The target was a probable nicotinate-nucleotide adenylyltransferase from Fusobacteriaceae.

Target sequence: MERIGVYGGSFNPVHTGHVNIIKYVLENMKLDRLIVIPVGCPSHKDNLLLNGNKRIKLLEVACKDIDKVTISDIEIKNKGVSHTYDTLLNLKKKYKDAIFYEIIGEDSADYLHEWKDYEKMVKECKFVVLKRNGYAYRAEHENIIVLESPLYRYSSTEIRERLKKGLDITGMVPRKVHEIIIKEKLYR

Starting nanobody sequence: EVQLVESGGGLVQAGGSLRLFCAASGFTDNDYIVAWLRQAPGKRREWVAMIGPKGSTKYADSVKDRFTISRDNAKNTVSLQMNSLKPEDTAIYFCAARDNSRRGSLDDLEHWGQGTQVTVSS

This is the structural model for those sequences.
């Protein structure tokens, strides 16, 4: 039975913190595959949100040397807002006989019990909560796994703001991602 | 389409109170998280308070016990009651939201308001 992680987000842009989390979860959850899923439909007209194909390109470059990573456009192809449960159902059709591990941050975990699909999802996948030191979180279901995560102090919002101001972002994104951002003048 | 509109900003003396409102429209149901963030001049944007669809709340340490976030689903509004205001609370305050059952974090908020100015004079 294949152990498949699912890691979603805007990745606008992908940064060094995201890459470190991907490596950490692959090793510490002993995953056979990690599917990275950038969100698709922007809900507001935000001039700073790259189209999905560009975000896929940056993710592919960022993860080029990481084994067991699949970058999926499943939510980008969707014309509407994709919800986690609907994406999970579609992944289960493609990857039969797999155990899915949904990777979420500690702030999302605080509201997990308030998800309208929570009772269905917690029976159909495991959740991996990335918990920072000093954050108080108590898992209340056997399918919720708490994983202590090294602190990664990177923010896509900060990166976009620095690029708009012409400030340096060296070290905040993988080198190859940085080169593409500069060459194609992204987030300017 | 989803829209968030802030209101209630203004000038207030230190020690005073102000209530901000965020009117949300275009969500198909009430299953969304709302956050207030703020950005002071020359500083990075920081989260202030967050409220889930069923009313669970969380606050930044800097505003805990002074600010109260609340939600009125009948009016599709979220409010931020700000008491004991200090000059360092001066900032543009943003309302932001995302679907609760969608992946992400505060860094991945999908819907943003235009912001409302709060100025606290000494």
């Amino acid at each position: 039975m294949e152990r498949i992680g699912v890691y979603g987000g805007s990745f606008n842009p992908v940064h060094t913190g995201h890459v470190n989390i991907i490596k950490y979860v692959l090793e510490n959850m002993k995953l056979d595959r990690l599917i990275v899923i950038p969100v698709g439909c922007p809900s507001h007209k935000d001039n700073l949100l790259l189209n999905g194909n560009k975000r896929i390109k940056l993710l592919e470059v960022a993860c080029k040397d990481i084994d067991k990573v699949t970058i999926s456009d499943i939510e980008i192809k969707n014309k509407g807002v994709s919800h986690t449960y609907d994406t999970l159902l579609n992944l289960k059709k493609k990857y039969k006989d797999a155990i899915f591990y949904e990777i979420i941050g500690e702030d999302s975990a605080d509201y997990l019990h308030e998800w309208k699909d929570y009772e269905k999802m917690v029976k159909e996948c495991k959740f991996v909560v990335l918990k920072r030191n000093g954050y108080a979180y108590r898992a209340e279901h056997e399918n919720i796994i708490v994983l202590e995560s090294p602190l990664y102090r990177y923010s896509s919002t900060e990166i976009r703001e620095r690029l708009k101001k012409g400030l340096d972002i060296t070290g905040m994104v993988p080198r190859k991602v940085h080169e593409i951002i500069i060459k194609e003048k992204l987030y300017r | 389409e989803v829209q968030l509109v802030e209101s209630g900003g203004g000038l207030v003396q230190a020690g005073g109170s102000l209530r901000l409102f965020c009117a949300a429209s275009g969500f198909t149901d009430n299953d969304y998280i709302v956050a207030w963030l703020r950005q002071a001049p020359g500083k990075r944007r920081e989260w202030v308070a967050m409220i889930g669809p069923k009313g669970s709340t969380k606050y930044a340490d800097s505003v805990k016990d002074r600010f109260t976030i609340s939600r009125d689903n009948a009016k599709n509004t979220v409010s931020l009651q700000m008491n004991s205001l200090k000059p360092e609370d001066t900032a543009i305050y943003f309302c932001a939201a995302r679907d609760n059952s969608r992946r992400g974090s505060l860094d991945d908020l999908e819907h943003w308001g235009q912001g409302t100015q709060v100025t606290v004079s000494s």

All structures and binding effects described here were predicted by computation, not measured in a laboratory.

In the first trial, our calculations indicated that p.Asn100Asp was roughly neutral toward complex formation. In the binder's CDR3, Asn100 had hydrogen-bonded with target Glu114 and Trp115. Aspartate gave up those bonds, but stayed against Trp115 and also touched target Tyr111. This suggested that a side chain of similar size could manage without them. The starting sequence remained the working design.

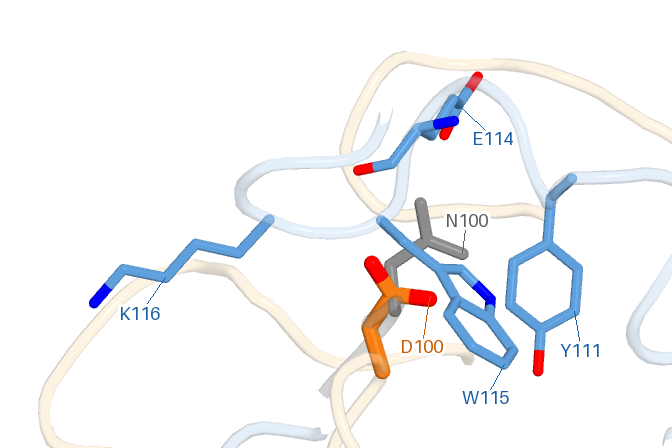
Binder p.Asn100Asp, with the old side chain in gray, the new one in orange, and target Tyr111, Glu114 and Trp115 in blue. In every panel, a dashed line is a polar contact in that particular model; the text follows the consensus of the predictions, so the two can differ.

The next trial paired p.Asp31Asn with p.Ser101Asp, and predicted affinity rose sharply. In CDR1, residue 31 rested against target Lys116 both before and after. In CDR3, Asp101 kept serine's backbone bonds to target Thr84, added a hydrogen bond to target His83, and packed against His83 and Trp115. A carboxylate is a good partner for histidine, which may have outweighed the nearby negative charge of target Asp117, although this trial could not divide the credit. Both substitutions entered the working design.

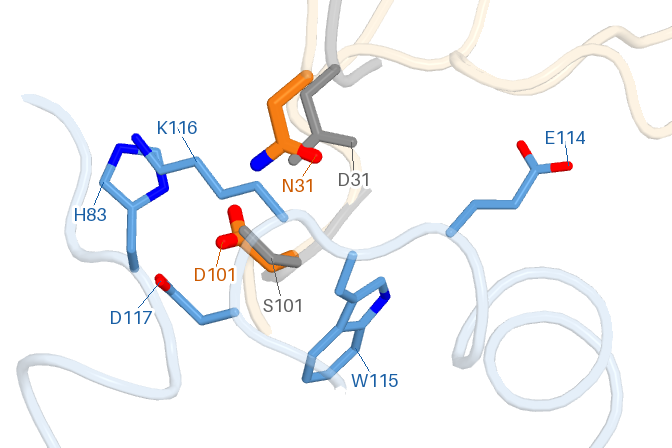
Binder p.Ser101Asp and p.Asp31Asn beside target His83, Trp115, Lys116 and Asp117.

According to the prediction, p.Lys54Gly with p.Leu106His made the binder far worse at holding the target. Glycine in CDR2 kept the backbone bond to target Glu114 but lost lysine's packing there. In CDR3, Leu106 had nestled against target Asp107, Ser108 and Tyr111, whereas the more polar histidine retained only Asp107. Either loss of packing could have mattered, and neither substitution was kept.

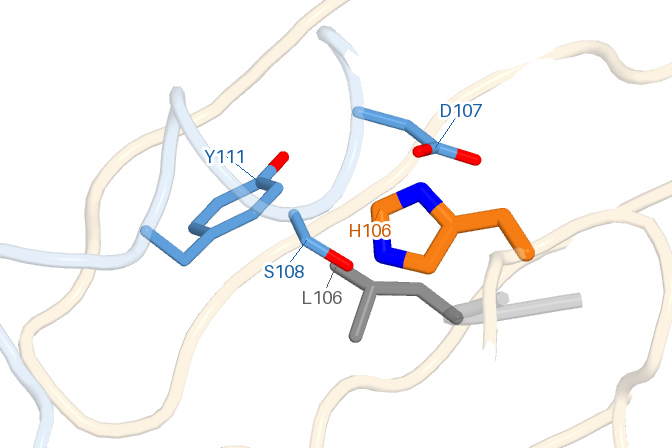
Binder p.Leu106His with target Asp107, Ser108 and Tyr111.

With p.Pro53Lys and p.Arg102Ile, the binder was expected to bind much less readily. In CDR2, proline's packing against target Glu114 gave way to a backbone hydrogen bond. In CDR3, Arg102 had lain against target Val39 and Pro42 and bonded to the backbone of Gly40. Isoleucine touched target Val39 and Val81, but its side chain had no hydrogen bond to offer. The binder shifted on the target, and the pair was dropped.

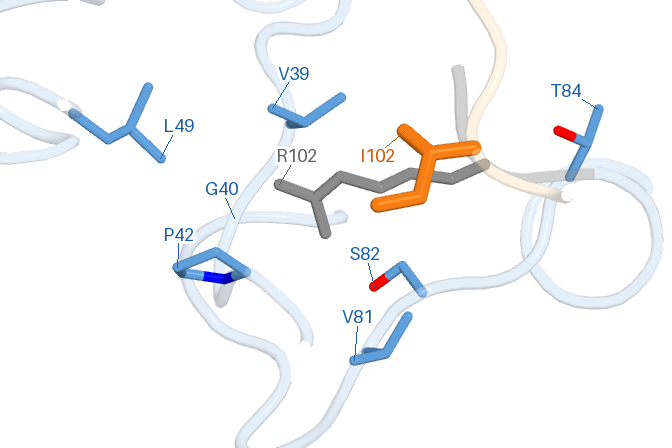
Binder p.Arg102Ile among target Val39, Gly40, Pro42 and Val81.

Our calculations indicated that p.Arg102Asn, on its own, strongly disfavored complex formation. Asparagine only grazed target Val39, Ser108 and Trp115, the bond to Gly40 disappeared, and the binder moved. Polarity alone was apparently not enough here, and arginine's reach probably mattered. The working design kept Arg102.

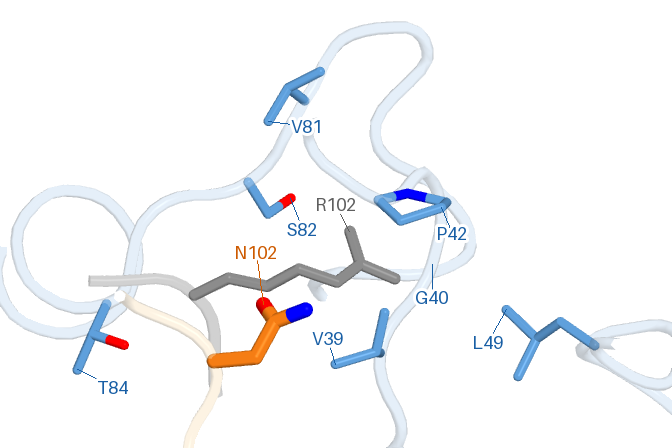
Binder p.Arg102Asn near target Val39, Gly40, Pro42 and Val81.

For p.Ser56Asp, predicted affinity fell steeply. This CDR2 serine had packed against target Tyr111 and hydrogen-bonded to His113 and Glu114. Aspartate retained contact with Tyr111 and His113, but it put a negative charge beside Glu114, where a hydroxyl had been able to donate a hydrogen bond. Repulsion was a plausible cause of the loss and of the altered pose. The substitution was rejected.

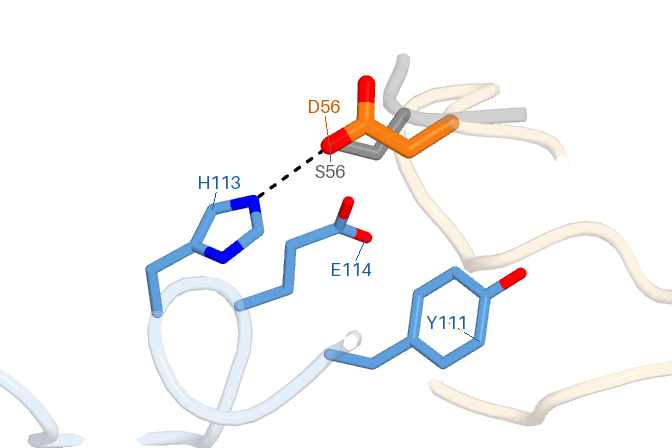
Binder p.Ser56Asp beside target Tyr111, His113 and Glu114.

According to the prediction, p.Asn100Tyr left the binder far worse at holding the target. The tyrosine packed against target Glu114, Trp115 and Lys116 and bonded to the Lys116 backbone. Yet the binder shifted, and its CDR1 Asp29 lost a salt bridge to that lysine. Since aspartate had been tolerated at position 100, the ring may simply have been too bulky to fit without disturbing its neighbors. Asn100 stayed.

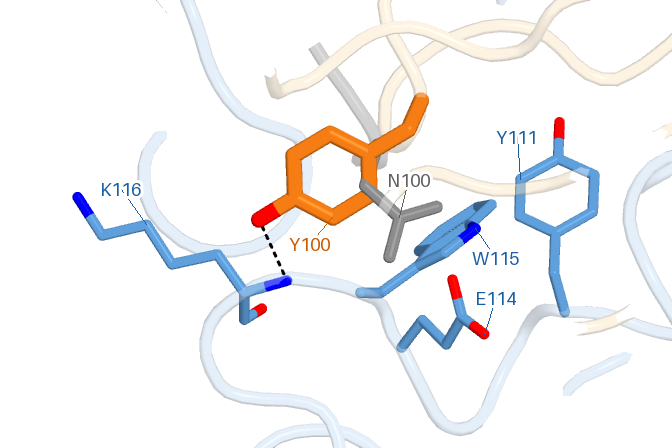
Binder p.Asn100Tyr with target Glu114, Trp115 and Lys116.

Carrying p.Ser56Tyr and p.Arg103Ile, the binder was predicted to bind much less readily. Tyr56 spread over more target surface but lost serine's side-chain bonds to target His113 and Glu114. In CDR3, Arg103 had reached along target Gly8, Ile37 and Thr84 to form salt bridges with Glu75 and Glu102. Isoleucine found hydrophobic company in target Ile104 and Trp115, but had no charge for the glutamates. Either change could have displaced the binder, and neither was carried forward.

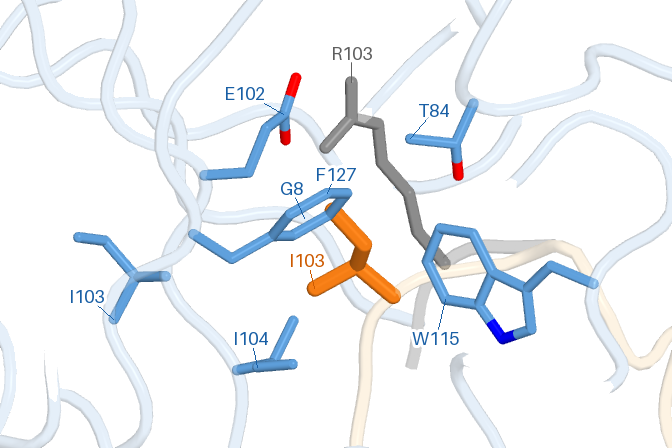
Binder p.Arg103Ile among target Gly8, Thr84, Glu102, Ile104 and Trp115.

Our calculations indicated that p.Lys58Ile strongly disfavored the complex. This CDR2 lysine had formed a salt bridge with target Asp110 and a hydrogen bond with Tyr135. Isoleucine merely lay against target Asp110 and Tyr111, in a shifted pose. A hydrocarbon seemed a poor replacement for a positive charge facing an acidic residue, and Lys58 was retained.

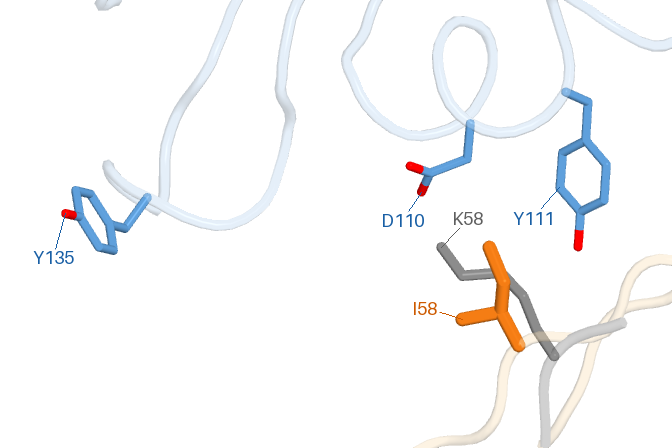
Binder p.Lys58Ile beside target Asp110, Tyr111 and Tyr135.

With p.Ser56Thr, predicted affinity went up. Threonine preserved the hydroxyl, the bonds to target His113 and Glu114, and the packing against Tyr111. Nearby, binder Gly55 gained a backbone bond to target Glu114, and binder Lys58 settled against target Asp110. The extra methyl group may have steadied CDR2 without disturbing its polar contacts. Thr56 joined the working design.

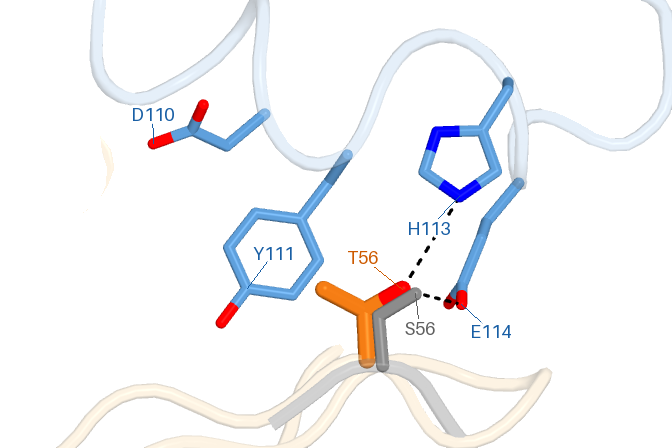
Binder p.Ser56Thr with target Asp110, Tyr111, His113 and Glu114.

According to the prediction, p.Gly52Asn made the binder far worse at holding the target. This CDR2 glycine had only brushed target Tyr111 and Glu114. The variant could not be placed reliably on the target, so no new contacts were available to explain the result. A lack of room, or a backbone shape that needed glycine, remained a guess. Gly52 stayed.

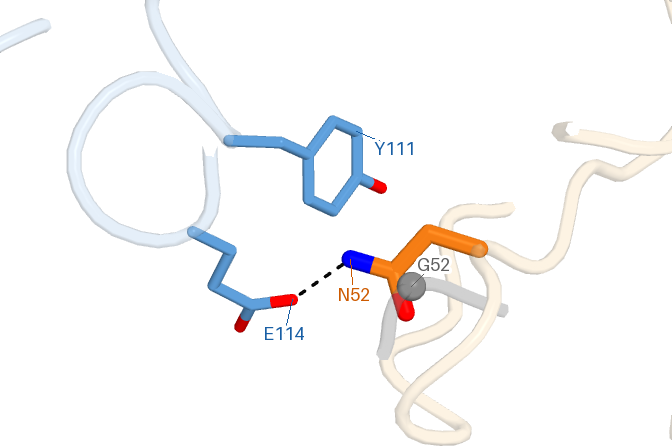
Binder p.Gly52Asn shown with target Tyr111 and Glu114.

After p.Asp101Gly and p.Arg103Ile, the binder was expected to bind much less readily. Glycine still bonded to the backbone of target Thr84 but no longer engaged His83. Isoleucine again exchanged the salt bridges to target Glu75 and Glu102 for largely nonpolar contacts, including Ile104, Trp115 and Phe127. The pose changed, with the blame impossible to apportion, and the pair was discarded.

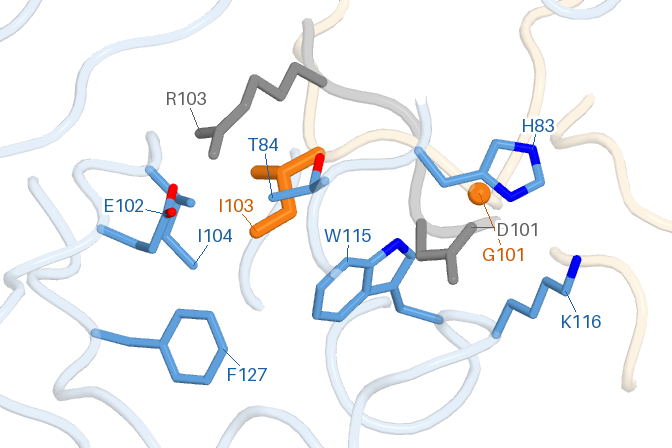
Binder p.Arg103Ile and p.Asp101Gly among target His83, Thr84, Glu102, Trp115 and Phe127.

Our calculations indicated that p.Asn31Trp, p.Thr56Tyr and p.Arg103Met together strongly disfavored complex formation. Trp31 reached target His83 and Trp115 but lost asparagine's bond to the Lys116 backbone. Tyr56 bonded to the backbone of target Asp110 in place of threonine's side-chain bonds to His113 and Glu114. Met103 left arginine's acidic site and made only a backbone bond to target Tyr111. In this shifted pose, added aromatic packing apparently could not repay the lost polar contacts. None of the substitutions was kept.

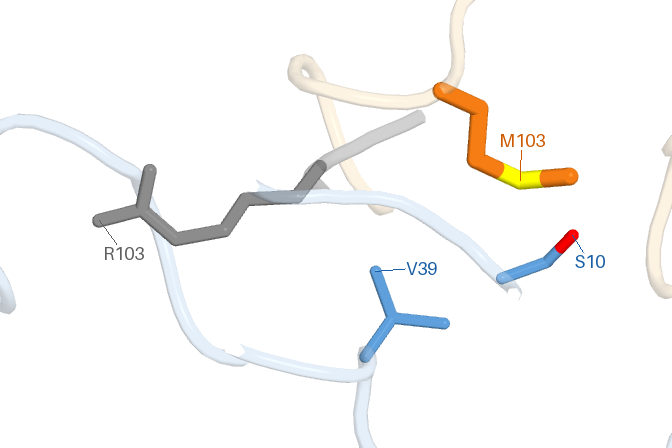
Binder p.Arg103Met with target Ser10 and Val39, the old binder superimposed on the new pose.

For p.Asp101Ser, p.Arg103Trp and p.Glu110Asp, all in CDR3, predicted affinity dropped sharply. Ser101 kept its hold on target His83 and Thr84 but lost the packing against Trp115, while binder Asp110 gained a hydrogen bond to target Ser10. Trp103 filled much of arginine's site, touching target Gly8, Ile37 and Glu102, but formed no salt bridges, and the binder moved. Filling that space seemed insufficient without the charge, though the accompanying substitutions clouded the inference. The working design was unchanged.

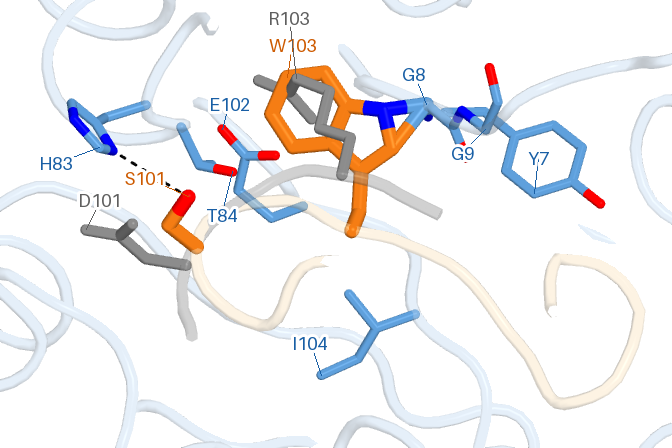
Binder p.Arg103Trp and p.Asp101Ser near target Gly8, His83, Thr84 and Glu102.

According to the prediction, p.Asn100Val, p.Asp107Glu and p.Glu110Asp together made the binder better at holding the target. Val100 lost asparagine's bond to target Glu114 but kept the backbone bond and packing with Trp115, a reasonable neighbor for a compact nonpolar side chain. Binder residue 107, previously without a steady contact, now just brushed the target's own Asp107. Binder residue 110 traded faint contacts with target His44 and Val81 for a faint one with Pro42. These contacts did not clearly explain the gain, and all three substitutions entered the working design.

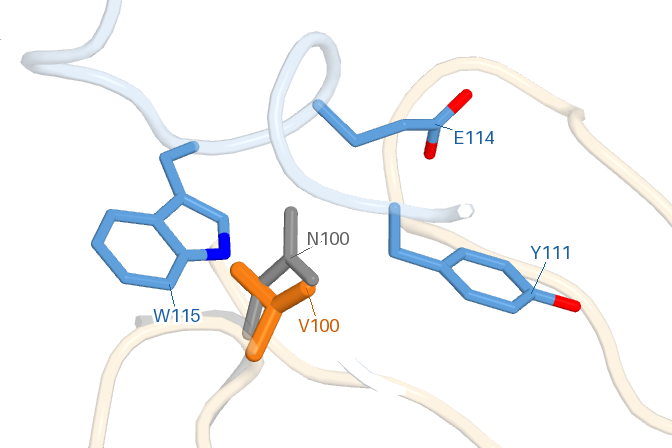
Binder p.Asn100Val beside target Tyr111, Glu114 and Trp115.

With p.Asp101Gly alone, the binder was predicted to bind less readily. The backbone bonds to target Thr84 survived, but this position lost its hydrogen bond to target His83 and its packing against His83 and Trp115. Binder Asp99 picked up a bond to that histidine, apparently without making up the difference. This supported a contribution from the Asp101 side chain itself, and it was retained.

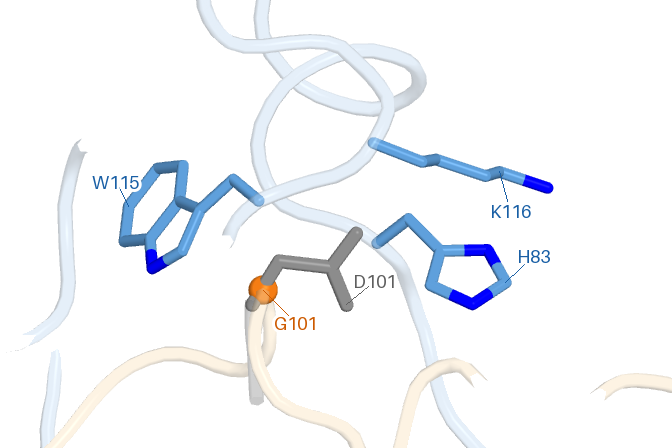
Binder p.Asp101Gly with target His83, Trp115 and Lys116.

The best design overall therefore carried p.Asp31Asn, p.Ser56Thr, p.Asn100Val, p.Ser101Asp, p.Asp107Glu and p.Glu110Asp. Its interface was modelled with confidence, and it was predicted to bind far better than the starting nanobody.

Final sequence: EVQLVESGGGLVQAGGSLRLFCAASGFTDNNYIVAWLRQAPGKRREWVAMIGPKGTTKYADSVKDRFTISRDNAKNTVSLQMNSLKPEDTAIYFCAARDVDRRGSLEDLDHWGQGTQVTVSS

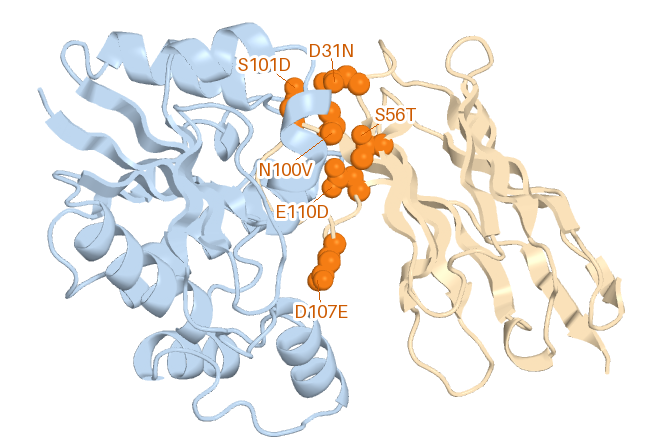
The whole final complex, with the target in pale blue, the binder in pale orange and the side chains that differ from the start as orange spheres.

So what did this target want from a binder? In CDR3, the predictions favored aspartate at 101, with its side chain against target His83 and Trp115 and its backbone paired with Thr84. They favored a compact residue at 100 and a long arginine at 102, although that arginine's partners varied and it ended against target Val81. The best designs also kept Arg103, facing target Glu75 and Glu102, and Leu106, against target Tyr111, though neither position was ever changed alone.

In CDR2, the predictions favored glycine at 52, a small hydroxyl side chain at 56, preferably threonine, for target His113 and Glu114, and lysine at 58 for target Asp110. Salt bridges from binder Asp29 to target Lys116 and from framework Arg44 to target Glu161 accompanied the favored pose, but were not tested directly.

The predictions argued against an acid at binder position 56, a bulky ring at 100, the removal of the side chain at 101, and hydrophobic replacements for the positive charges that faced the target's acidic residues. Extra packing repeatedly failed to rescue predicted binding when those charge pairs were lost.